# A nanobody interface with a Thalassotalea DUF3887 protein

The target is a DUF3887 domain-containing protein from Thalassotalea.

Target sequence: MLKRIFVLLPLILSSPFTFAEENEVSGSVVDIPLTNDAKVFSRYDDDFPAILTFFSQLSEAEIKSFYDEQLGAPVSSETVYGRLELKYSQDNKSFRVIIDSLQENHREVDVLVSE

Starting nanobody, numbered sequentially rather than by an antibody scheme: QVQLVESGGGLVQAGGSLRLSCAASGRTLGKYLMGWFRQAQGKEREFVATIRWSDGSTYYTNSVKGRFTISRDDATNTVYLQMNSLKPEDTAIYYCAAAVVIGSRDYEPEDRYDYWGQGTQVTVSS

Modelled complex:
């Protein structure tokens, strides 16, 4: 009676290669608050002066209320060249928030930060 | 911060040409709108031309269109104003200025320019 001998080869399991996710160090010099609906157009925040431009569908008043909550009461609030300009002071920085009402539900928001 | 130094001013006869240079010290200029302004004796300073550093978009006051050309050189951080067909009314101190770009605009009013050079005299004789 011939019985077939099964030779079990040892399966060498290599450890699953885990790619360590590369942690990018942010080059931003300041954390600029954005509204939840913000669509970023441009960002230059790797040195001062820093600027971030985004579009929003929020009203001018809603955007102002957002920055008042984030940055405190503004130092000034003026309409300049048909745009609302808000100035804040926080953490020894000057924030300039410029809100341009392009259409009823479409605003360009520029946040300029200086030391 | 950016520091600006103008050069290339001088005396030229009407119909002549000059090229002004503005050396910007330091950083990548990608966030700036660069401009030329001029001030004639006894007059308010006036806008001449701008260039958006990031994409090279230009804007000119009407009195210089077709005669003046603004340009930039990324390698040297320098803005130029090529002035052709010069007229006596082009006589002024010319200032280089920089503003942080506010949104998508090609032009900003003078009071948005936070960085100014010392100026260079251009004199156009008859």
């Amino acid at each position: 009676m011939l019985k077939r001998i099964f030779v079990l080869l040892p399966l060498i399991l290599s450890s699953p290669f885990t790619f360590a996710e590369e942690n990018e160090v942010s080059g931003s010099v300041v954390d600029i608050p954005l509204t939840n609906d913000a669509k970023v157009f441009s960002r230059y925040d790797d040195d001062f002066p820093a600027i971030l431009t985004f579009f929003s569908q929020l009203s001018e008043a809603e955007i102002k209320s957002f920055y008042d909550e984030q940055l405190g009461a503004p130092v000034s609030s003026e309409t300049v060249y048909g745009r609302l300009e808000l100035k804040y002071s926080q953490d020894n920085k000057s924030f300039r928030v410029i809100i341009d009402s392009l259409q009823e539900n479409h605003r360009e928001v520029d946040v300029l930060v200086s030391e | 911060q950016v520091q600006l130094v103008e050069s290339g001013g001088g005396l030229v006869q009407a119909g002549g040409s000059l090229r002004l240079s503005c050396a910007a010290s330091g950083r990548t200029l990608g966030k700036y709108l660069m401009g030329w302004f001029r001030q004639a004796q006894g007059k308010e300073r006036e806008f001449v031309a701008t260039i958006r550093w990031s994409d090279g978009s230009t804007y000119y006051t009407n009195s210089v269109k077709g005669r003046f050309t603004i340009s930039r050189d990324d390698a040297t951080n320098t803005v130029y104003l090529q002035m052709n067909s010069l007229k006596p009314e082009d006589t002024a101190i010319y200032y280089c200025a920089a503003a942080v770009v506010i949104g998508s605009r090609d032009y900003e009013p003078e009071d948005r320019y936070d960085y100014w050079g010392q100026g260079t005299q251009v004199t156009v004789s008859s």

All structures and binding effects described here are computed, and none has been measured.

## CDR3 near target Y81, E108 and R83

Step 1 makes Y32F and P109S in the starting nanobody, and predicted affinity falls sharply. Binder Y32, in CDR1, only grazes target P49, while P109, in CDR3, rests against target Y81. The variant has no reliable docked position. Losing either the tyrosine hydroxyl or the rigid proline ring could be responsible. The starting design remains the baseline.

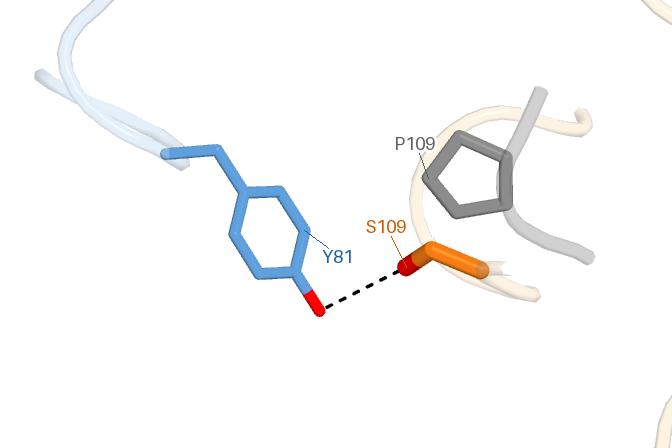
P109S beside target Y81, with the old side chain in gray, the new one in orange and the target in blue. Only one of the repeated predictions is pictured each time, with dashes for its possible hydrogen bonds; the description keeps to bonds found in a majority of the models.

Step 2 tries S104V in CDR3, and predicted affinity is essentially unchanged. The serine hydrogen-bonds to target E108, whereas the valine leans on target F41. A polar contact seems to be traded for a nonpolar one of similar worth. The baseline keeps S104.

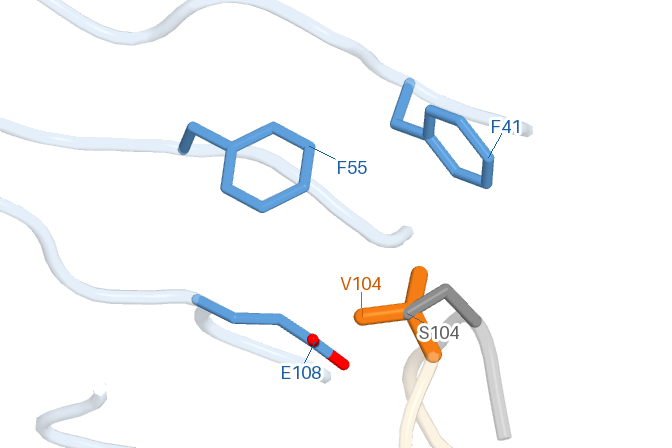
S104V with target F41, F55 and E108.

Step 3 combines R105D and Y115F in CDR3, and the pair is predicted to boost binding. Binder R105 forms a salt bridge with target D100 but lies against target R83, another positive charge. The aspartate forms a salt bridge with R83 instead. Binder F115 settles onto target P49, which the tyrosine hardly reaches. Elsewhere, binder R27 loses its salt bridge to target D47, and binder D111 stops packing against target Y81. Relief of repulsion and closer nonpolar packing are both plausible causes of the gain. Both substitutions enter the baseline.

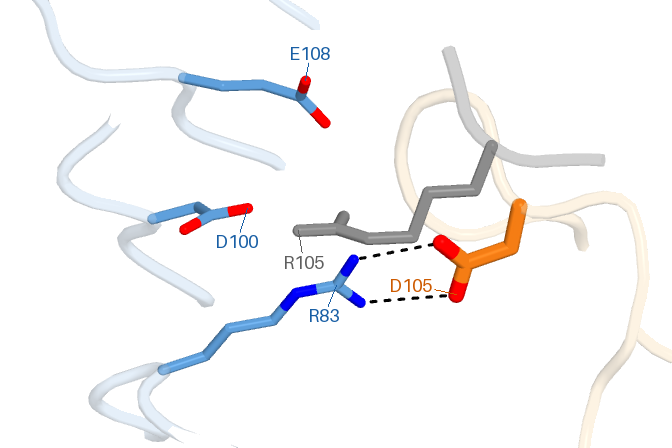
R105D with target R83, D100 and E108.

## CDR1 along target Y44 to P49

Step 4 introduces G30F and K31M, which the calculation strongly disfavors. Binder G30 makes only slight contact with target Y44. K31 lies along that ring, hydrogen-bonds to the backbone of target D47 and P49, and forms a salt bridge with D47. The variant cannot be placed with confidence. Methionine offers a long side chain without the charged tip those polar contacts need, and phenylalanine may crowd the loop. Neither is kept.

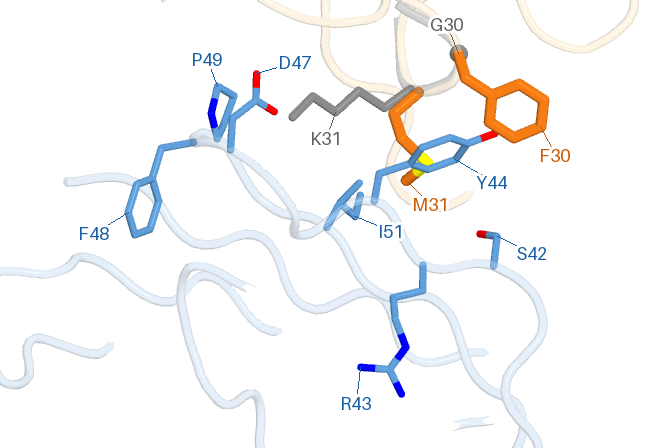
K31M and G30F laid onto the earlier design's pose, near target Y44, D47, P49 and I51.

In step 5, T28N gives a better predicted binder. The threonine sits against target Y44 and hydrogen-bonds to target D46. Asparagine preserves both interactions and also bonds to target D47, although binder K31 loses its hydrogen bond to the D47 backbone. The longer reach of the amide probably suits this acidic loop. N28 is carried forward.

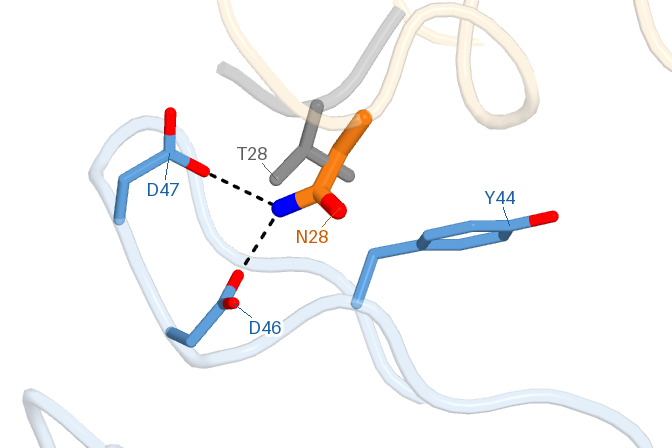
T28N with target Y44, D46 and D47.

Step 6 makes N28M, S104N and R112N, and predicted affinity falls steeply. Methionine cannot reproduce the hydrogen bonds from binder N28 to target D46 and D47. In CDR3, S104 now only brushes target E108, but R112 forms a salt bridge with target E85, despite the like charge of target R96 nearby. No dependable pose emerges, perhaps because both loops give up polar contacts at once. The baseline stands.

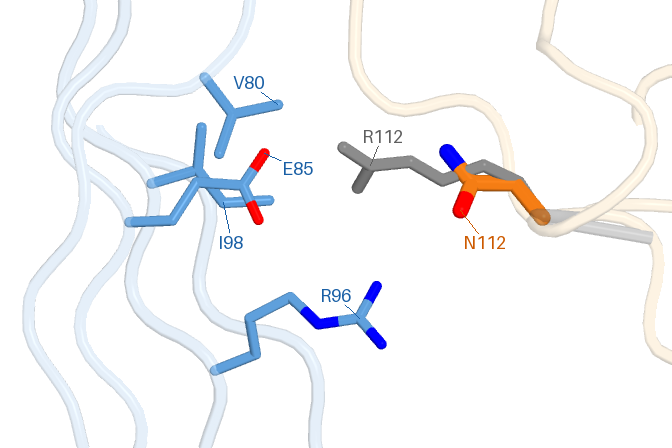
R112N laid onto the earlier design's pose, with target V80, E85, R96 and I98.

## CDR3 against the target's strands

Step 7 tests I102A alone, and it is predicted to diminish binding. The isoleucine packs against target I98 and D110, while alanine only skims target I51, E108 and D110. Binder E108 gains a salt bridge with target R83, but binder D105 comes close to the like charge of target D100. The shorter side chain likely leaves this strand surface poorly covered. The baseline retains I102.

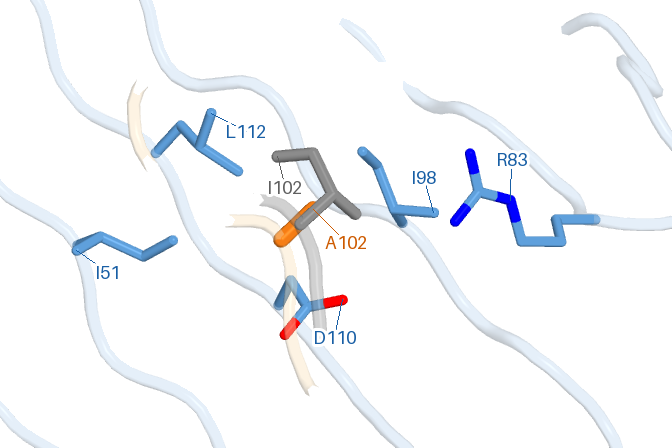
I102A with target I51, R83, I98, D110 and L112.

Step 8 pairs G30I with G103H and yields a poorer predicted binder. Binder I30 packs against target Y44, which the glycine scarcely meets. H103 lies against target F41, T53 and E108 and hydrogen-bonds to E108, but the backbone hydrogen bond that G103 makes to target D110 is gone. Binder R27 and K31 gain bonds to the backbone of target D46 and D47, respectively. Given these gains, the contacts do not readily explain the decline, though the lost D110 bond may matter. The pair is set aside.

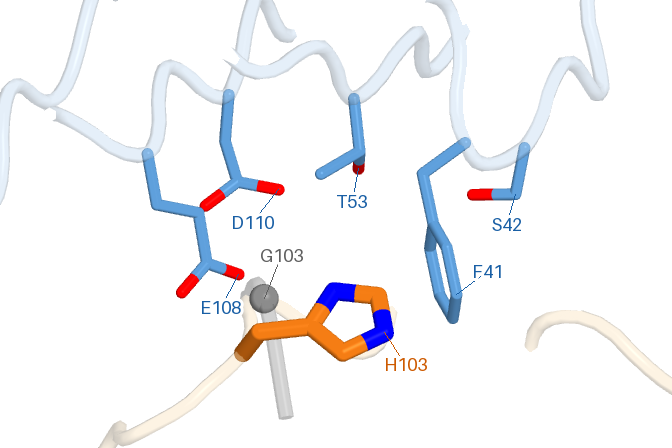
G103H with target F41, S42, T53, E108 and D110.

## Binder charges facing target D46, D47 and E85

Step 9 brings together K31L, S104K and D105W, a set strongly disfavored by the calculation. Binder K31 packs against target Y44 and I51, pairs with target D47 and bonds to the backbone of target P49. Leucine could supply only the packing. Tryptophan removes the salt bridge from binder D105 to target R83, and the new lysine replaces a serine with little hold on target E108. The variant has no reliable pose, plausibly because charge pairing is lost in both loops, and it is dropped.

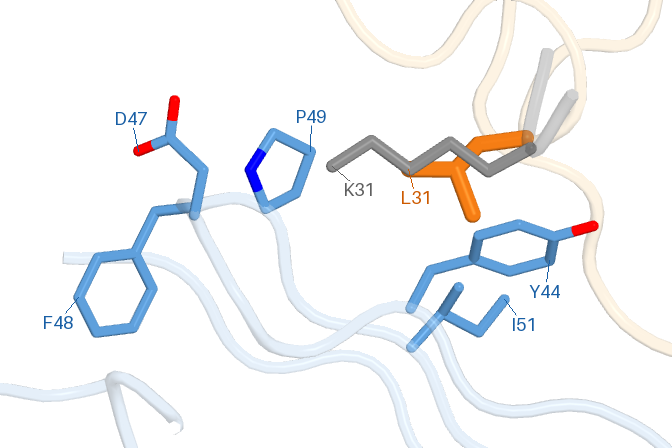
K31L with target Y44, D47, F48, P49 and I51.

With R27P and Y32F in step 10, predicted affinity falls a long way. Binder R27 forms a salt bridge with target D46 and rests on D47, while Y32 remains at the fringe of target P49. The model finds no convincing placement. Proline removes the charge and may distort CDR1. However, Y32F also features in step 1, so a role for its hydroxyl cannot be excluded. The baseline is unchanged.

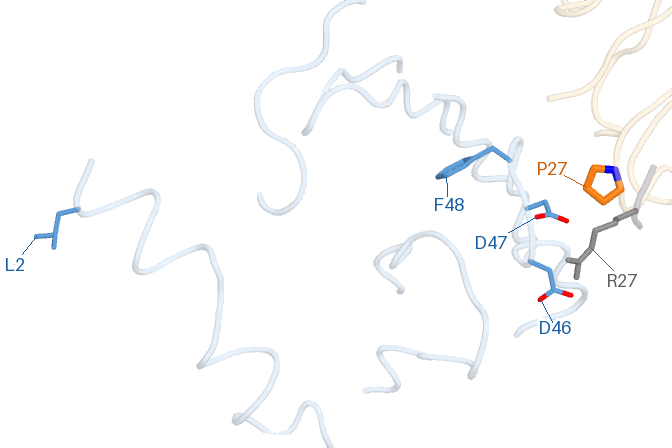
R27P with target L2, D46, D47 and F48.

Step 11 makes R27K, K31V and R112N, giving a much poorer predicted binder. In the baseline these binder residues form salt bridges with target D46, D47 and E85, respectively. Lysine preserves the charge at 27, but valine and asparagine are short and neutral, which may be why no trustworthy pose is found. None of the substitutions is retained.

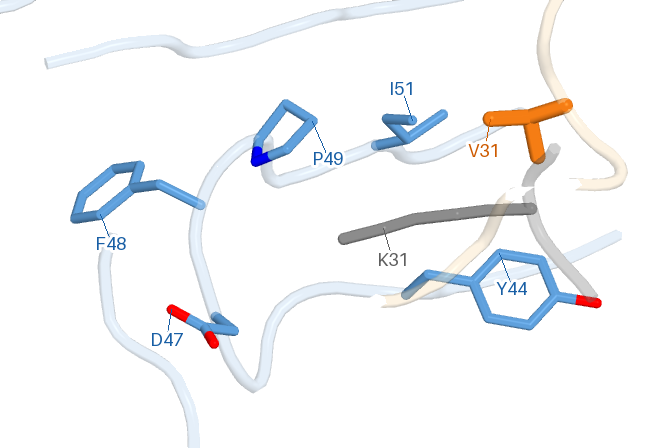
K31V with target Y44, D47, F48, P49 and I51.

Step 12 tries R27Y and R112Q, which are predicted to diminish binding greatly. Both new side chains can donate hydrogen bonds, but neither has the charge that pairs binder R27 with target D46 and binder R112 with target E85. The variant's position on the target is uncertain. Polarity alone may be insufficient at one or both sites, and the baseline keeps its arginines.

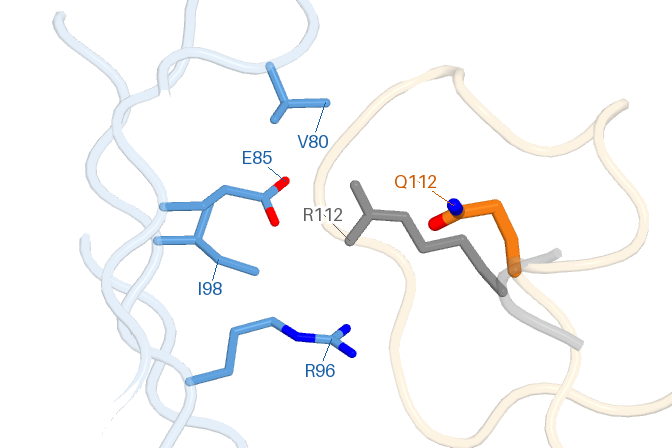
R112Q laid onto the earlier design's pose, with target V80, E85, R96 and I98.

## CDR3 around target D110 and R83

Step 13 combines I102A and G103H, and predicted affinity rises. Binder A102 gives up the isoleucine's contact with target I98 but still packs against target D110. H103 lies against target F41, T53 and E108, this time preserving the backbone hydrogen bond to D110. Binder Q1 gains a backbone hydrogen bond to target D47, while binder V100 and P109 lose their packing with target L112 and Y81, respectively.

I102A alone is disfavored against the same baseline in step 7, so adding the histidine makes the difference here. Yet G103H is part of a disfavored pair in step 8, where I102 and I30 are present. One reading is that a small residue at 102 lets the histidine settle without pulling the backbone off target D110. Both substitutions join the baseline.

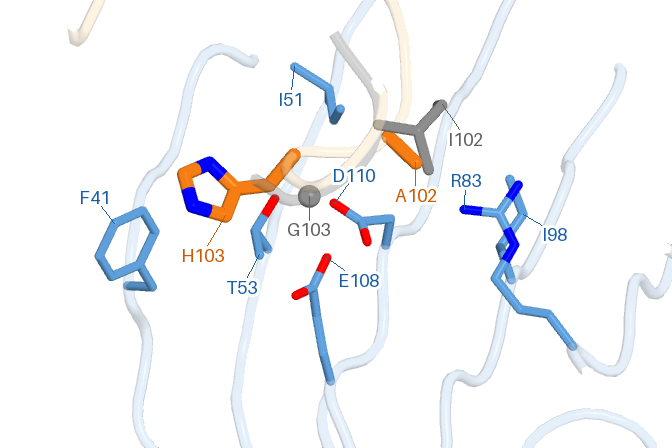
I102A and G103H with target F41, T53, I98, E108 and D110.

Step 14 introduces V101M and R112Q, and the calculation heavily disfavors them. Binder V101 has only glancing contact with target I51 and L112. In this baseline R112 lies near target R96 and shows no salt bridge to target E85. The variant nevertheless has no dependable pose, a result these contacts do not explain. It is not carried forward.

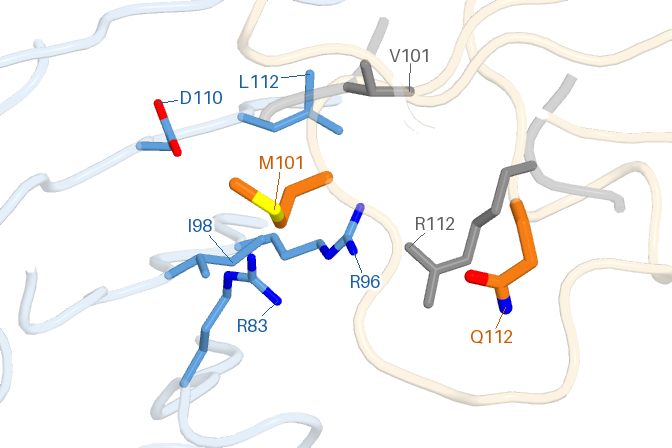
V101M and R112Q with target R83, R96, I98, D110 and L112.

In step 15, V100W, A102H and H103Y produce a far poorer predicted binder. Binder V100 fits against target P49 and I51, A102 against target D110, and H103 against target F41, T53 and E108. Each replacement is larger, and the variant cannot be docked with confidence. Crowding is a reasonable explanation, although no single substitution can be blamed. The baseline holds.

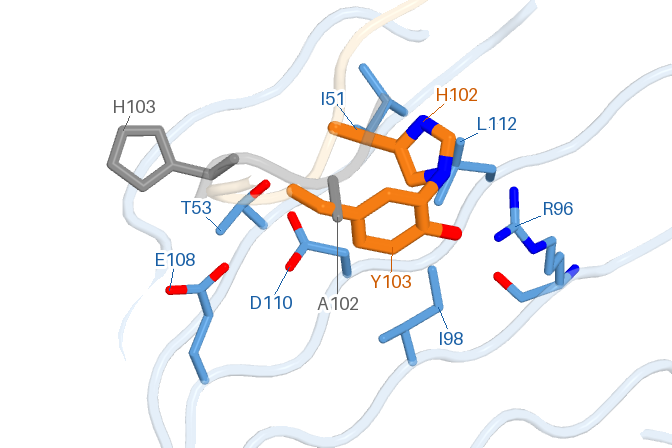
H103Y and A102H laid onto the earlier design's pose, near target I51, T53, I98, E108 and D110.

Step 16 makes N28A, D105Y and R112I, and predicted affinity falls markedly. Binder N28 touches target Y44 and hydrogen-bonds to D46, whereas alanine holds no lasting contact. Y105 merely grazes target R83, where the aspartate forms a salt bridge. I112 avoids the arginine's like-charge encounter with target R96 but has no stable partner. The lost polar contacts probably outweigh any such relief, and the variant is discarded.

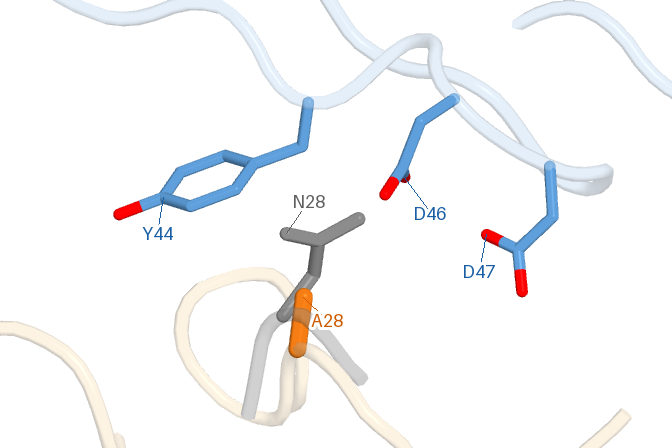
N28A with target Y44, D46 and D47.

Step 17 combines G30I, D105R and D111H, and the set is favored by the calculation. The binder shifts on the target. I30 packs against target Y44, which the glycine only brushes. R105 gives up the aspartate's salt bridge and again sits near the positive target R83, but it now forms salt bridges with target E108 and D110. Where binder D111 has no lasting contact, H111 lies against target V80 and E85 and hydrogen-bonds to E85.

Binder V100 regains target L112, and A102 reaches target S42 and Y44. In exchange, binder Q1 loses its backbone bond to target D47, R27 its salt bridge to target D46, and N28 its packing with target Y44. The return of arginine after step 3 suggests that the preferred charge at 105 depends on the pose, though neither step isolates that position. All three substitutions are kept.

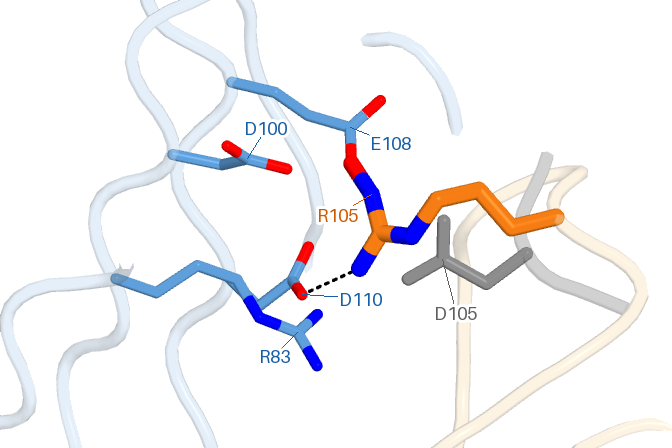
D105R with the old binder laid onto the new pose, beside target R83, D100, E108 and D110.

## The whole interface

The design from step 17 is the best overall, a far better predicted binder than the start, with a confidently modelled interface. It carries T28N, G30I, I102A, G103H, D111H and Y115F, and position 105 is back to its original arginine.

Final sequence: QVQLVESGGGLVQAGGSLRLSCAASGRNLIKYLMGWFRQAQGKEREFVATIRWSDGSTYYTNSVKGRFTISRDDATNTVYLQMNSLKPEDTAIYYCAAAVVAHSRDYEPEHRYDFWGQGTQVTVSS

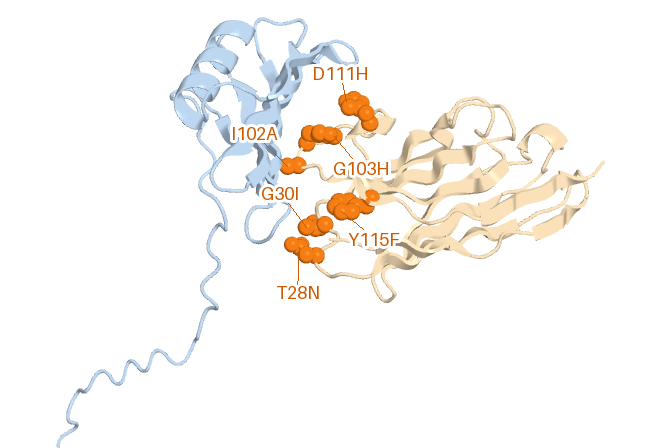
The final complex, with the target in pale blue, the binder in pale orange and the side chains that differ from the start as orange spheres.

In CDR1, the predictions favor hydrogen-bond donors and positive charge toward the target's acidic loop, with nonpolar packing on target Y44. Binder K31 supplies all of these, and I30 adds contact with the ring. Asparagine is favored over threonine at 28 when tested alone, although it is not a main contact in the final pose.

In CDR3, they favor a close fit across the target's strands. Binder V100 covers target P49, I51 and L112. A small A102 is favored in company with H103, and in the final pose it nestles among target S42, Y44, I51 and L52 while H103 makes a backbone hydrogen bond to target T53. Position 104, beside target F41, accepts serine or valine in the starting background.

Further along the loop, they favor complementary charges: binder R105 with target E108 and D110, binder E108 with target R83, and binder D114 with target R96. The rings of binder P109 and H111 cover target Y81, V80 and E85, and binder R112 lies against target I98.

The predictions argue against shrinking binder I102 on its own or enlarging 100, 102 and 103 together. Every variant that replaces binder R27, K31, Y32 or R112, or puts an aromatic residue at 105, is strongly disfavored. Those substitutions always come with others, so their individual costs are unknown, but the favored designs avoid them all.